Substitutions in an antibody Fv against an ArnR1-like winged helix-turn-helix domain

The binder covered a largely helical surface, with adjoining loops, on an ArnR1-like winged helix-turn-helix domain-containing protein from Thermocladium. All structures and binding outcomes here came from computation, and none from experiment.

Target sequence: MRDSKKKRSRIEIIADILKYLDNNGCSRPTRMSTALNLSYDKLMDYVKELAAKGMIETNIEGICITSRGLQFLREYIRWSSFAKSFGIDI

Starting Fv: VH: EVKLEESGGGLVQPGGSMKLSCVASGFDASLFPMNWVRQSPEKGLDWVAEIWGLARKEVTHYAESVKGRFTISRDDSKNSVYLQMNNLRPEDTGIYYCTPFSSALDYWGQGTLVTVSA VL: DVVMTQTPLSLPVSLGDQASISCRSSQSLLYSNGNSQLHWFLQKPGQSPKLLIYKVSNRASGVPERFSGSGSGTDFTLKISRVEAEDLGVYFCSQKLENTVTFGGGTKLEIK

The two are predicted to dock like this:
Amino acid sequence: MRDSKKKRSRIEIIADILKYLDNNGCSRPTRMSTALNLSYDKLMDYVKELAAKGMIETNIEGICITSRGLQFLREYIRWSSFAKSFGIDI
Amino acid sequence: EVKLEESGGGLVQPGGSMKLSCVASGFDASLFPMNWVRQSPEKGLDWVAEIWGLARKEVTHYAESVKGRFTISRDDSKNSVYLQMNNLRPEDTGIYYCTPFSSALDYWGQGTLVTVSA
Amino acid sequence: DVVMTQTPLSLPVSLGDQASISCRSSQSLLYSNGNSQLHWFLQKPGQSPKLLIYKVSNRASGVPERFSGSGSGTDFTLKISRVEAEDLGVYFCSQKLENTVTFGGGTKLEIK
């Protein structure tokens, strides 16, 4: 198990949010807050930012990942794999 | 360049045990959900189990038909996912695929055949 | 568990025809406008499944525009506007609800 006490980087948190939404579909903030180990306020700060960037959207079904958010997640995978080939964890 | 290779299948008697392995290359499997999905002529595609890391915690889910008998696990240092299968039944027969089952990463291995027969 | 019912089980076509495959869930998948965790896969002979359409209507990378998905609630449809030989195989729908995945029984698209 990874040490959950060490702070995640910003990009790691964004990736976790996008992975959660891709895997679970449109989701409610309270479930996300618990699953992502983020305070509600901190989660909603990320949600506002990601929505402004078009990577997620909010509607009556909750918080939903967009195709732009999936593209970011796909590129994150490619970058992570590239960095690991040099022994660098992202 | 993404590759998933399942192994460990074979013939086993009812009540027996077997461990399947899936080795990923070309991506970091620890960053995504990893799933086992099986396929047989009788049941078609049948989801078995999921393991993923989220917020640095491990999460697992199982189909009701395998809960208590199967255990999904992973070894991040080997970029591998495993399925320990105990108390096997004829109904568990099928080709077992390893896949992220993800819109962002659609890759499936070629599968490994498990046959549970007397 | 959510039961996914696919129709037809076999769909014989001529090349160039339009094809339509139905997938119906035993309960609402909740998300109305293409956000439902309803996906379509194609499995060609001797191959693993490949994603065609995700979240009702979104084409996966490299999937031709002749493939489209639609639907909401309990009723979902995959359409192929002009069937080509490479489209032959078995089509599956899948859903994910409450961390549980189920698949439809499959539809074999084959030449008349």
């Amino acid at each position: 198990m990874r040490d959950s006490k060490k702070k995640r980087s910003r990009i790691e948190i964004i990736a976790d949010i996008l992975k959660y939404l891709d895997n679970n579909g449109c989701s409610r903030p309270t479930r996300m807050s618990t699953a992502l180990n983020l305070s509600y306020d901190k989660l909603m700060d990320y949600v506002k930012e990601l929505a402004a960037k078009g990577m997620i959207e909010t509607n009556i079904e909750g918080i939903c990942i967009t195709s732009r958010g999936l593209q970011f997640l796909r590129e994150y995978i490619r970058w992570s794999s590239f960095a690991k080939s040099f022994g660098i964890d992202i | 360049e993404v590759k998933l290779e399942e192994s460990g299948g074979g013939l086993v008697q009812p009540g027996g045990s077997m461990k399947l392995s899936c080795v990923a290359s070309g991506f970091d499997a620890s960053l995504f959900p990893m799933n086992w999905v099986r396929q047989s002529p009788e049941k078609g595609l049948d989801w078995v189990a999921e393991i993923w890391g989220l917020a640095r915690k491990e999460v697992t889910h199982y189909a009701e038909s395998v809960k208590g008998r199967f255990t999904i696990s992973r070894d991040d240092s080997k970029n591998s996912v495993y399925l320990q299968m105990n108390n096997l039944r004829p109904e568990d027969t099928g080709i077992y695929y390893c896949t992220p089952f993800s819109s962002a990463l659609d890759y499936w291995g070629q599968g490994t055949l498990v046959t549970v027969s007397a | 568990d959510v039961v996914m019912t696919q129709t037809p089980l076999s769909l014989p076509v001529s090349l160039g025809d339009q094809a339509s495959i139905s997938c119906r869930s035993s309960q609402s998948l909740l998300y109305s406008n293409g956000n439902s965790q309803l996906h379509w896969f194609l499995q060609k002979p001797g191959q693993s499944p490949k994603l065609l359409i995700y979240k009702v209507s979104n084409r996966a990378s490299g999937v031709p525009e002749r493939f489209s998905g639609s639907g909401s609630g309990t009723d979902f449809t995959l359409k192929i506007s002009r069937v080509e030989a490479e489209d032959l195989g078995v089509y599956f729908c899948s859903q994910k609800l409450e961390n549980t995945v189920t698949f439809g029984g499959g539809t074999k698209l084959e030449i008349k």

Binder residues are marked HC (heavy chain) or LC (light chain), numbered sequentially along each chain; unmarked residues belong to the target. Each trial was compared with the parent sequence, the best design up to that point.

Trial 1 combined HC p.Asp28Phe and HC p.Ser30Arg in CDR-H1 with LC p.Tyr31Val in CDR-L1, and was predicted to bind more tightly. HC Phe28 gave up a salt bridge to target Lys84 but lay against Ser80, Lys84 and Asp89. HC Arg30 traded a hydrogen bond to Arg2 for one to the Ile90 backbone, despite the nearby positive charge of Arg2. LC Val31 lost the tyrosine's contacts with Cys26 and Glu61. Their separate contributions were unclear, and all three were carried forward.

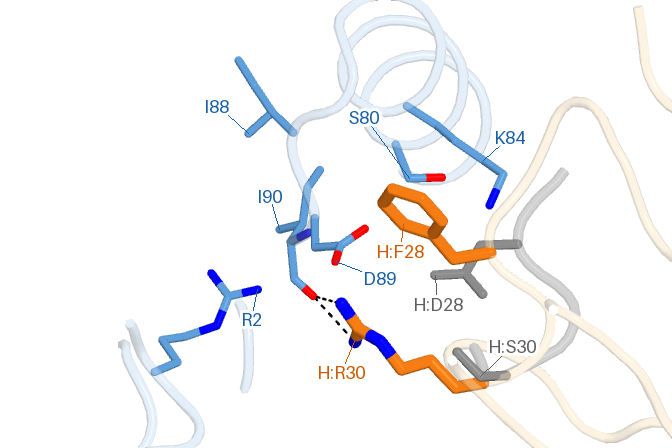
HC p.Asp28Phe and HC p.Ser30Arg near target Arg2, Lys84 and Ile90, with old side chains gray, new ones orange and target residues blue. These views use one predicted model apiece and draw its polar contacts as dashes; the description keeps to bonds found in a majority of the models.

In trial 2, LC p.Gly34Ala in CDR-L1 was predicted to tighten binding and was kept. The glycine's backbone hydrogen bond to target Cys26 disappeared, and alanine made no lasting contact. Elsewhere, LC Gln37 settled against Asn24 and LC Lys55 bonded to the Asp22 backbone, so the benefit may have been indirect.

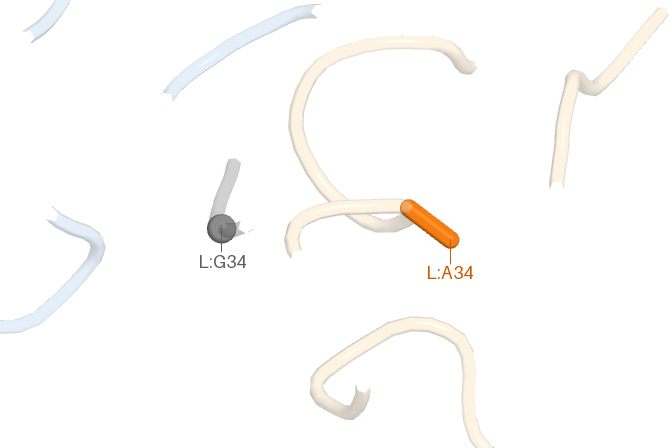
LC p.Gly34Ala, with the old binder overlaid on the new pose and no target residue close enough to draw.

Trial 3 paired HC p.Phe32Tyr in CDR-H1 with HC p.Glu58Leu in CDR-H2, and tighter binding was predicted. The ring at HC 32 moved from target Ile77 to Leu73, staying on hydrophobic helix surface. HC 58 had no stable contact before or after, and LC Lys55 lost its bonds to Asp22. These contacts did not explain the gain. Both substitutions entered the parent sequence.

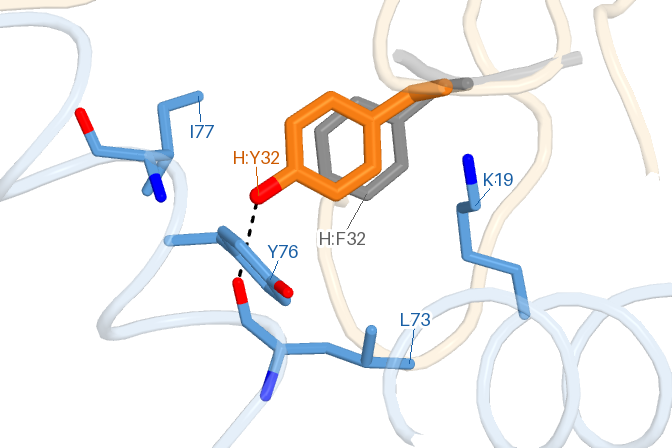
HC p.Phe32Tyr beside target Lys19, Leu73, Tyr76 and Ile77.

With HC p.Leu31Trp, HC p.Ala55Ile and HC p.Ser102Asn, one in each HC CDR, trial 4 was predicted to bind much more weakly. HC Trp31 kept the backbone bond to target Lys19 and reached Arg2 and Asp89. However, HC Ile55 met Arg8 in place of Asp16 and Leu36, and HC Asn102 lost the serine's hydrogen bond to Asp22. The pose shifted, suggesting that the added bulk did not fit. The parent sequence stayed.

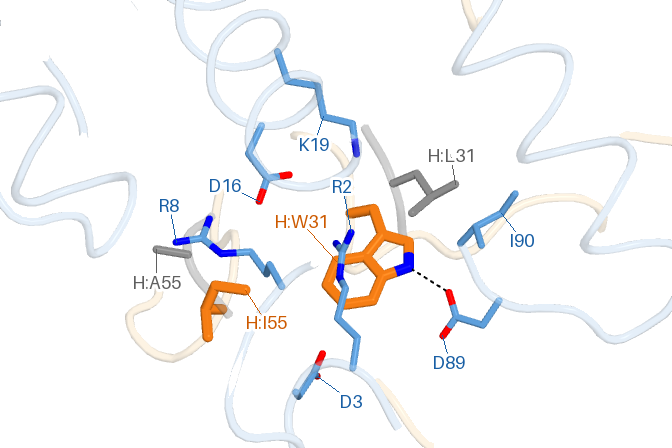
HC p.Ala55Ile and HC p.Leu31Trp among target Arg2, Arg8, Asp16, Lys19 and Asp89.

Trial 5, HC p.Phe28Asp with LC p.Ser36Thr in CDR-L1, was predicted to bind more weakly and was dropped. HC Asp28 recovered the Lys84 salt bridge but left Ser80, Asp89 and Ile90. LC Ser36 had rested on the target loop at Gly25 and Cys26, hydrogen bonding to the Cys26 backbone; the branched threonine did neither.

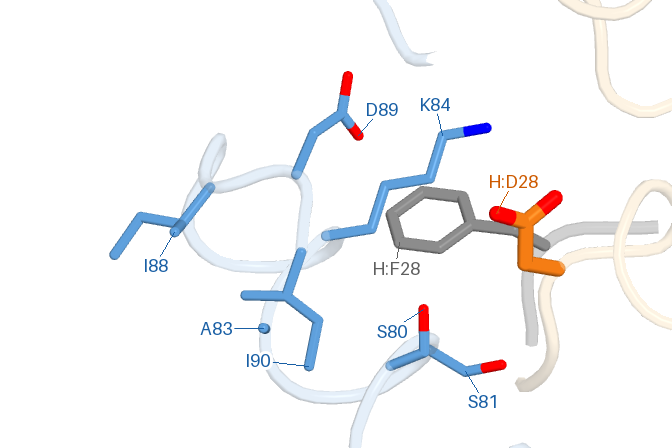
HC p.Phe28Asp near target Ser80, Ser81, Lys84 and Asp89.

For trial 6, HC p.Pro33Glu in CDR-H1 and HC p.Glu50Asp in CDR-H2, the prediction was much weaker binding, and neither was kept. HC Pro33 had pressed against target Asn23 while HC Glu50 hydrogen bonded to it. The variant could not be placed reliably, so its contacts were unknown. A shorter acid might have fallen short of Asn23, and a second acid nearby might have repelled the first.

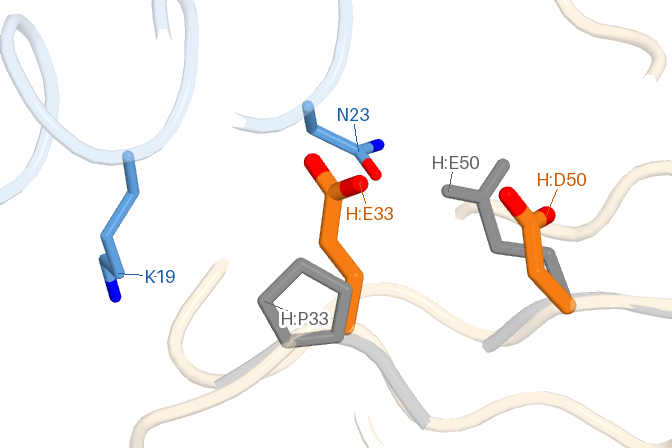
HC p.Pro33Glu and HC p.Glu50Asp overlaid on the earlier pose, near target Lys19 and Asn23.

Trial 7 introduced LC p.Ser36Val and, in CDR-L3, LC p.Lys96Tyr; it was predicted to bind far more weakly and was discarded. No trustworthy pose emerged. Valine lacked the hydroxyl of LC Ser36, which had bonded to Cys26, and tyrosine probably could not mimic LC Lys96, which had bonded to both backbone and side chain of Asn23.

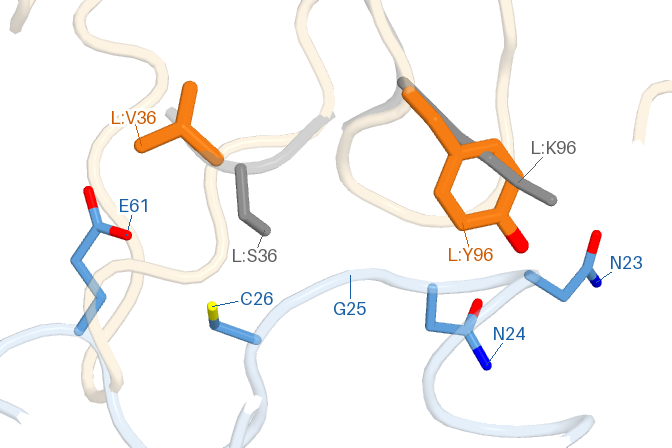
LC p.Lys96Tyr and LC p.Ser36Val overlaid on the earlier pose, near target Asn23, Gly25 and Cys26.

HC p.Pro33Thr and LC p.Asn33Trp, in trial 8, were predicted to weaken binding greatly and were set aside. HC Pro33 had contacted Asn23, whereas LC Asn33 in CDR-L1 had only grazed Cys26, Arg28 and Glu61. The new pose was too uncertain to assign a cause.

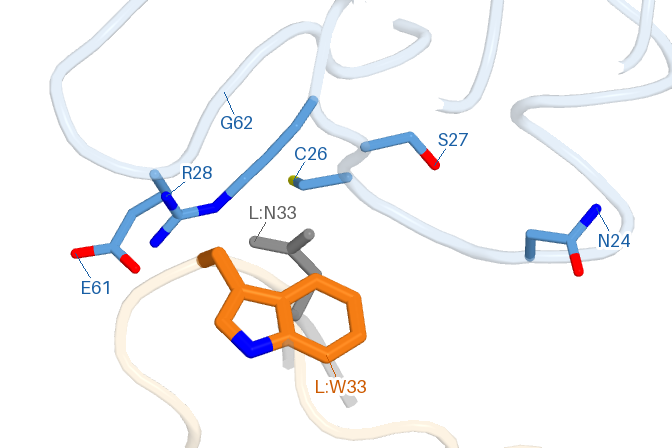
LC p.Asn33Trp near target Cys26, Arg28 and Glu61.

Trial 9 made two CDR-H2 substitutions, HC p.Gly53Pro and HC p.Ala55Val, and was predicted to bind much more weakly. HC Gly53 had brushed Asp16 and Lys19, and HC Ala55 had engaged Asp16 and Leu36; neither replacement held a contact. HC Trp52 also lost Lys19 and HC Leu54 lost Asp16, as though a rigid proline or branched valine had distorted the loop. The parent sequence was retained.

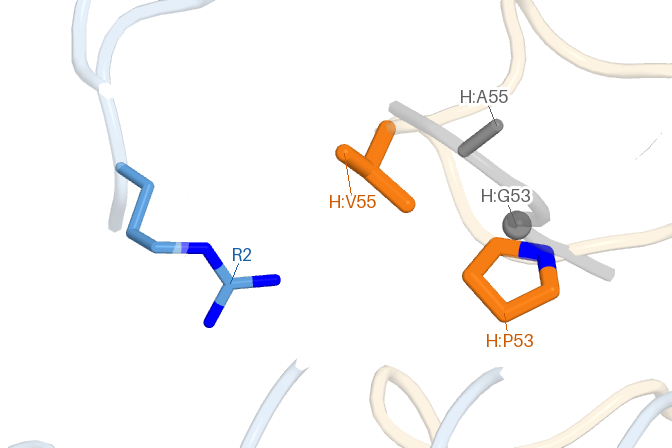
HC p.Ala55Val and HC p.Gly53Pro near target Arg2, with the old binder overlaid on the new pose.

In trial 10, HC p.Phe28Asp alone was predicted to bind about as tightly as the parent sequence, which stayed. Hydrogen bonds to Ile77 and Ser80 and the Lys84 salt bridge apparently made up for the ring's broader packing. This pointed to LC p.Ser36Thr as the likely liability in trial 5.

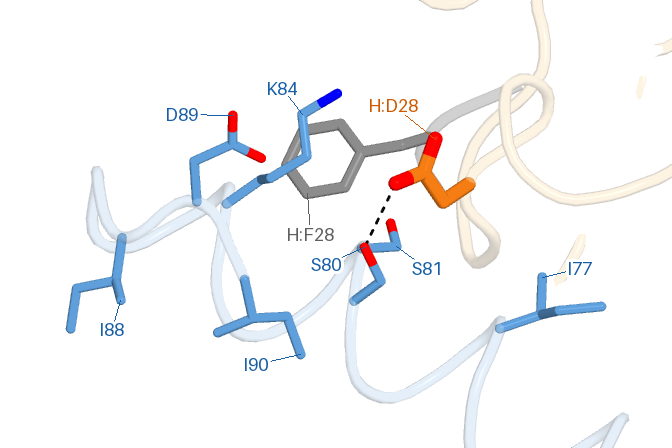
HC p.Phe28Asp beside target Ile77, Ser80, Ser81 and Lys84.

Trial 11 tested HC p.Pro33Thr alone, which was predicted to bind far more weakly and was rejected. Again the pose was unreliable. The proline may have both supported Asn23 and shaped CDR-H1. Its loss could account for trial 8, leaving the effect of LC Trp33 unknown.

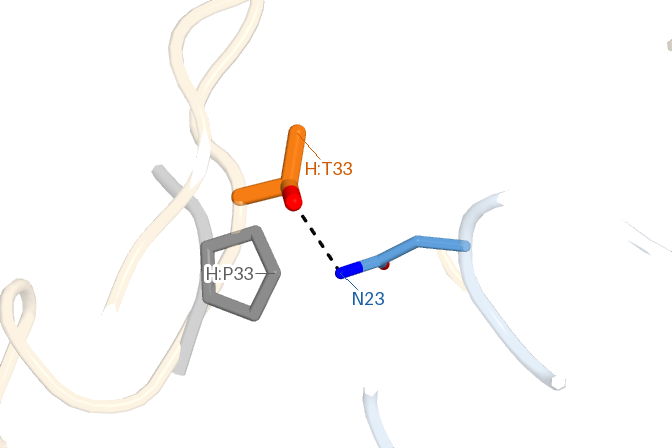
HC p.Pro33Thr next to target Asn23.

Much weaker binding was predicted for trial 12, comprising HC p.Phe28Ile, HC p.Arg30Lys and HC p.Trp52Tyr, and none was kept. HC Ile28 merely skimmed Ser80, and HC Lys30 lost the bond to Ile90. In CDR-H2, HC Trp52 had spanned Lys19, Tyr20 and Asn23, but the smaller tyrosine only grazed Asn23 and Asn24. That lost packing was a plausible cause, though it was not isolated.

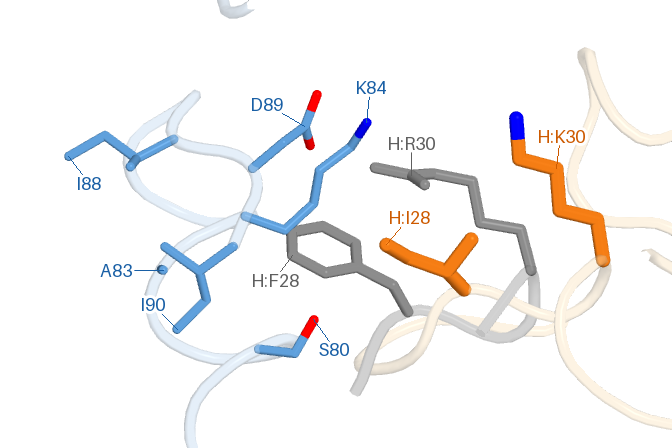
HC p.Phe28Ile and HC p.Arg30Lys near target Ser80, Lys84 and Ile90.

Trial 13 joined HC p.Phe28Leu with HC p.Gly53Arg and was predicted to bind more tightly. HC Leu28 covered less than the ring had, resting on Ser81 and Lys84. HC Arg53 turned a glancing contact into a backbone hydrogen bond with Lys19, possibly seating CDR-H2 better. Neither could be credited alone, and the pair became part of the parent sequence.

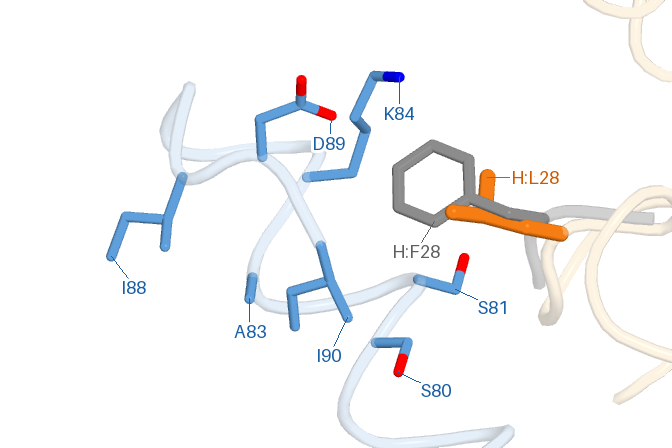
HC p.Phe28Leu beside target Ser80, Ser81 and Lys84.

Trial 14, with HC p.Arg30Ile, HC p.Arg56Ile and HC p.Tyr107Phe, was predicted to bind more weakly and was not adopted. HC Ile30 removed a positive charge near Lys84 but made no contact, and HC Phe107 in CDR-H3 lost a faint touch on Arg78. In CDR-H2, HC Ile56 still met Arg8 but lost the arginine's Glu12 salt bridge and Lys6 backbone bond. HC Arg53 also let go of Lys19. These polar losses probably outweighed any relief from repulsion.

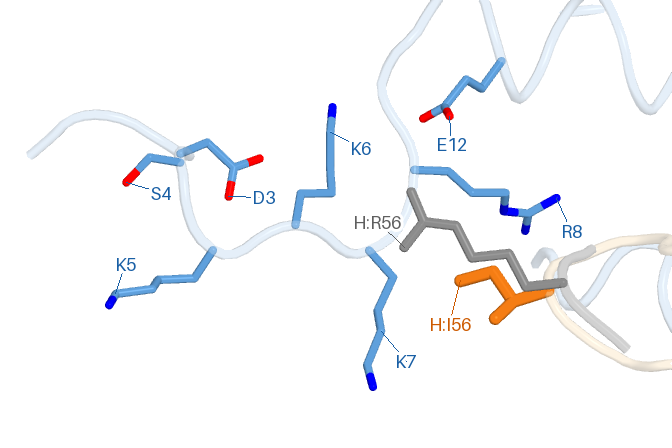
HC p.Arg56Ile near target Lys6, Arg8 and Glu12.

In trial 15, HC p.Ala55Phe with HC p.Tyr107Gln was predicted to bind far more weakly, leaving the parent sequence unchanged. HC Phe55 lay against Arg8 and Asn37 instead of Asp16 and Leu36, while HC Gln107 lost the marginal Arg78 contact. HC Arg53 and HC Leu54 lost Lys19 and Asp16 respectively, suggesting that the ring had displaced CDR-H2.

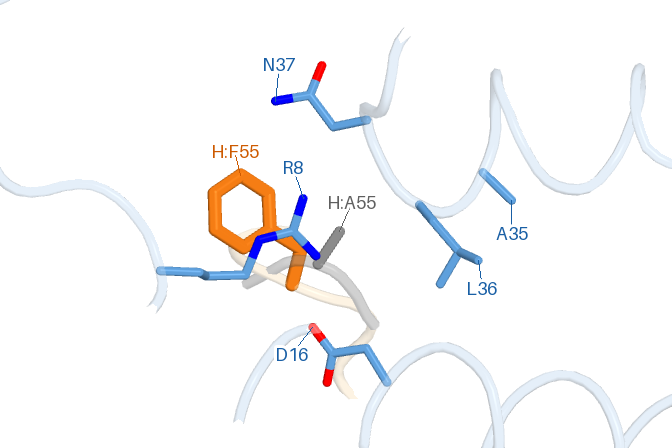
HC p.Ala55Phe among target Arg8, Asp16, Leu36 and Asn37.

The best design came from trial 13 and carried HC Leu28, HC Arg30, HC Tyr32, HC Arg53, HC Leu58, LC Val31 and LC Ala34. It had a confidently modelled interface and was predicted to bind much more tightly than the starting Fv.

Final Fv: VH: EVKLEESGGGLVQPGGSMKLSCVASGFLARLYPMNWVRQSPEKGLDWVAEIWRLARKLVTHYAESVKGRFTISRDDSKNSVYLQMNNLRPEDTGIYYCTPFSSALDYWGQGTLVTVSA VL: DVVMTQTPLSLPVSLGDQASISCRSSQSLLVSNANSQLHWFLQKPGQSPKLLIYKVSNRASGVPERFSGSGSGTDFTLKISRVEAEDLGVYFCSQKLENTVTFGGGTKLEIK

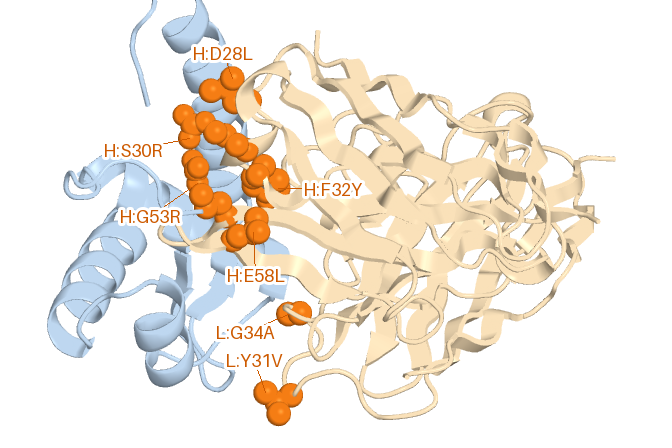
The final complex, with the target pale blue, the binder pale orange and side chains differing from the start as orange spheres.

Overall, the predictions favored enclosing target Asn23 with proline at HC 33, a broad aromatic ring at HC Trp52 and long polar side chains at HC Glu50 and LC Lys96. They favored a CDR-H2 close against the Asp16 to Tyr20 helix, with hydrophobic HC Leu54, small HC Ala55, a backbone bond from HC 53 to Lys19, and positive HC Arg56 facing Glu12. Hydrophobic groups at HC Phe27, HC Tyr32, HC Ala104 and HC Leu105 covered Leu73 and Ile77, while HC Tyr32 and HC Ser102 hydrogen bonded to Asp22. HC 28 tolerated acidic, aromatic or leucine side chains.

The predictions disfavored replacing HC Pro33, enlarging HC Ala55, branching at LC Ser36, and giving up the bonds to Asn23 or Glu12. Of these, only the proline replacement was tested alone; the rest were inferred from combined substitutions.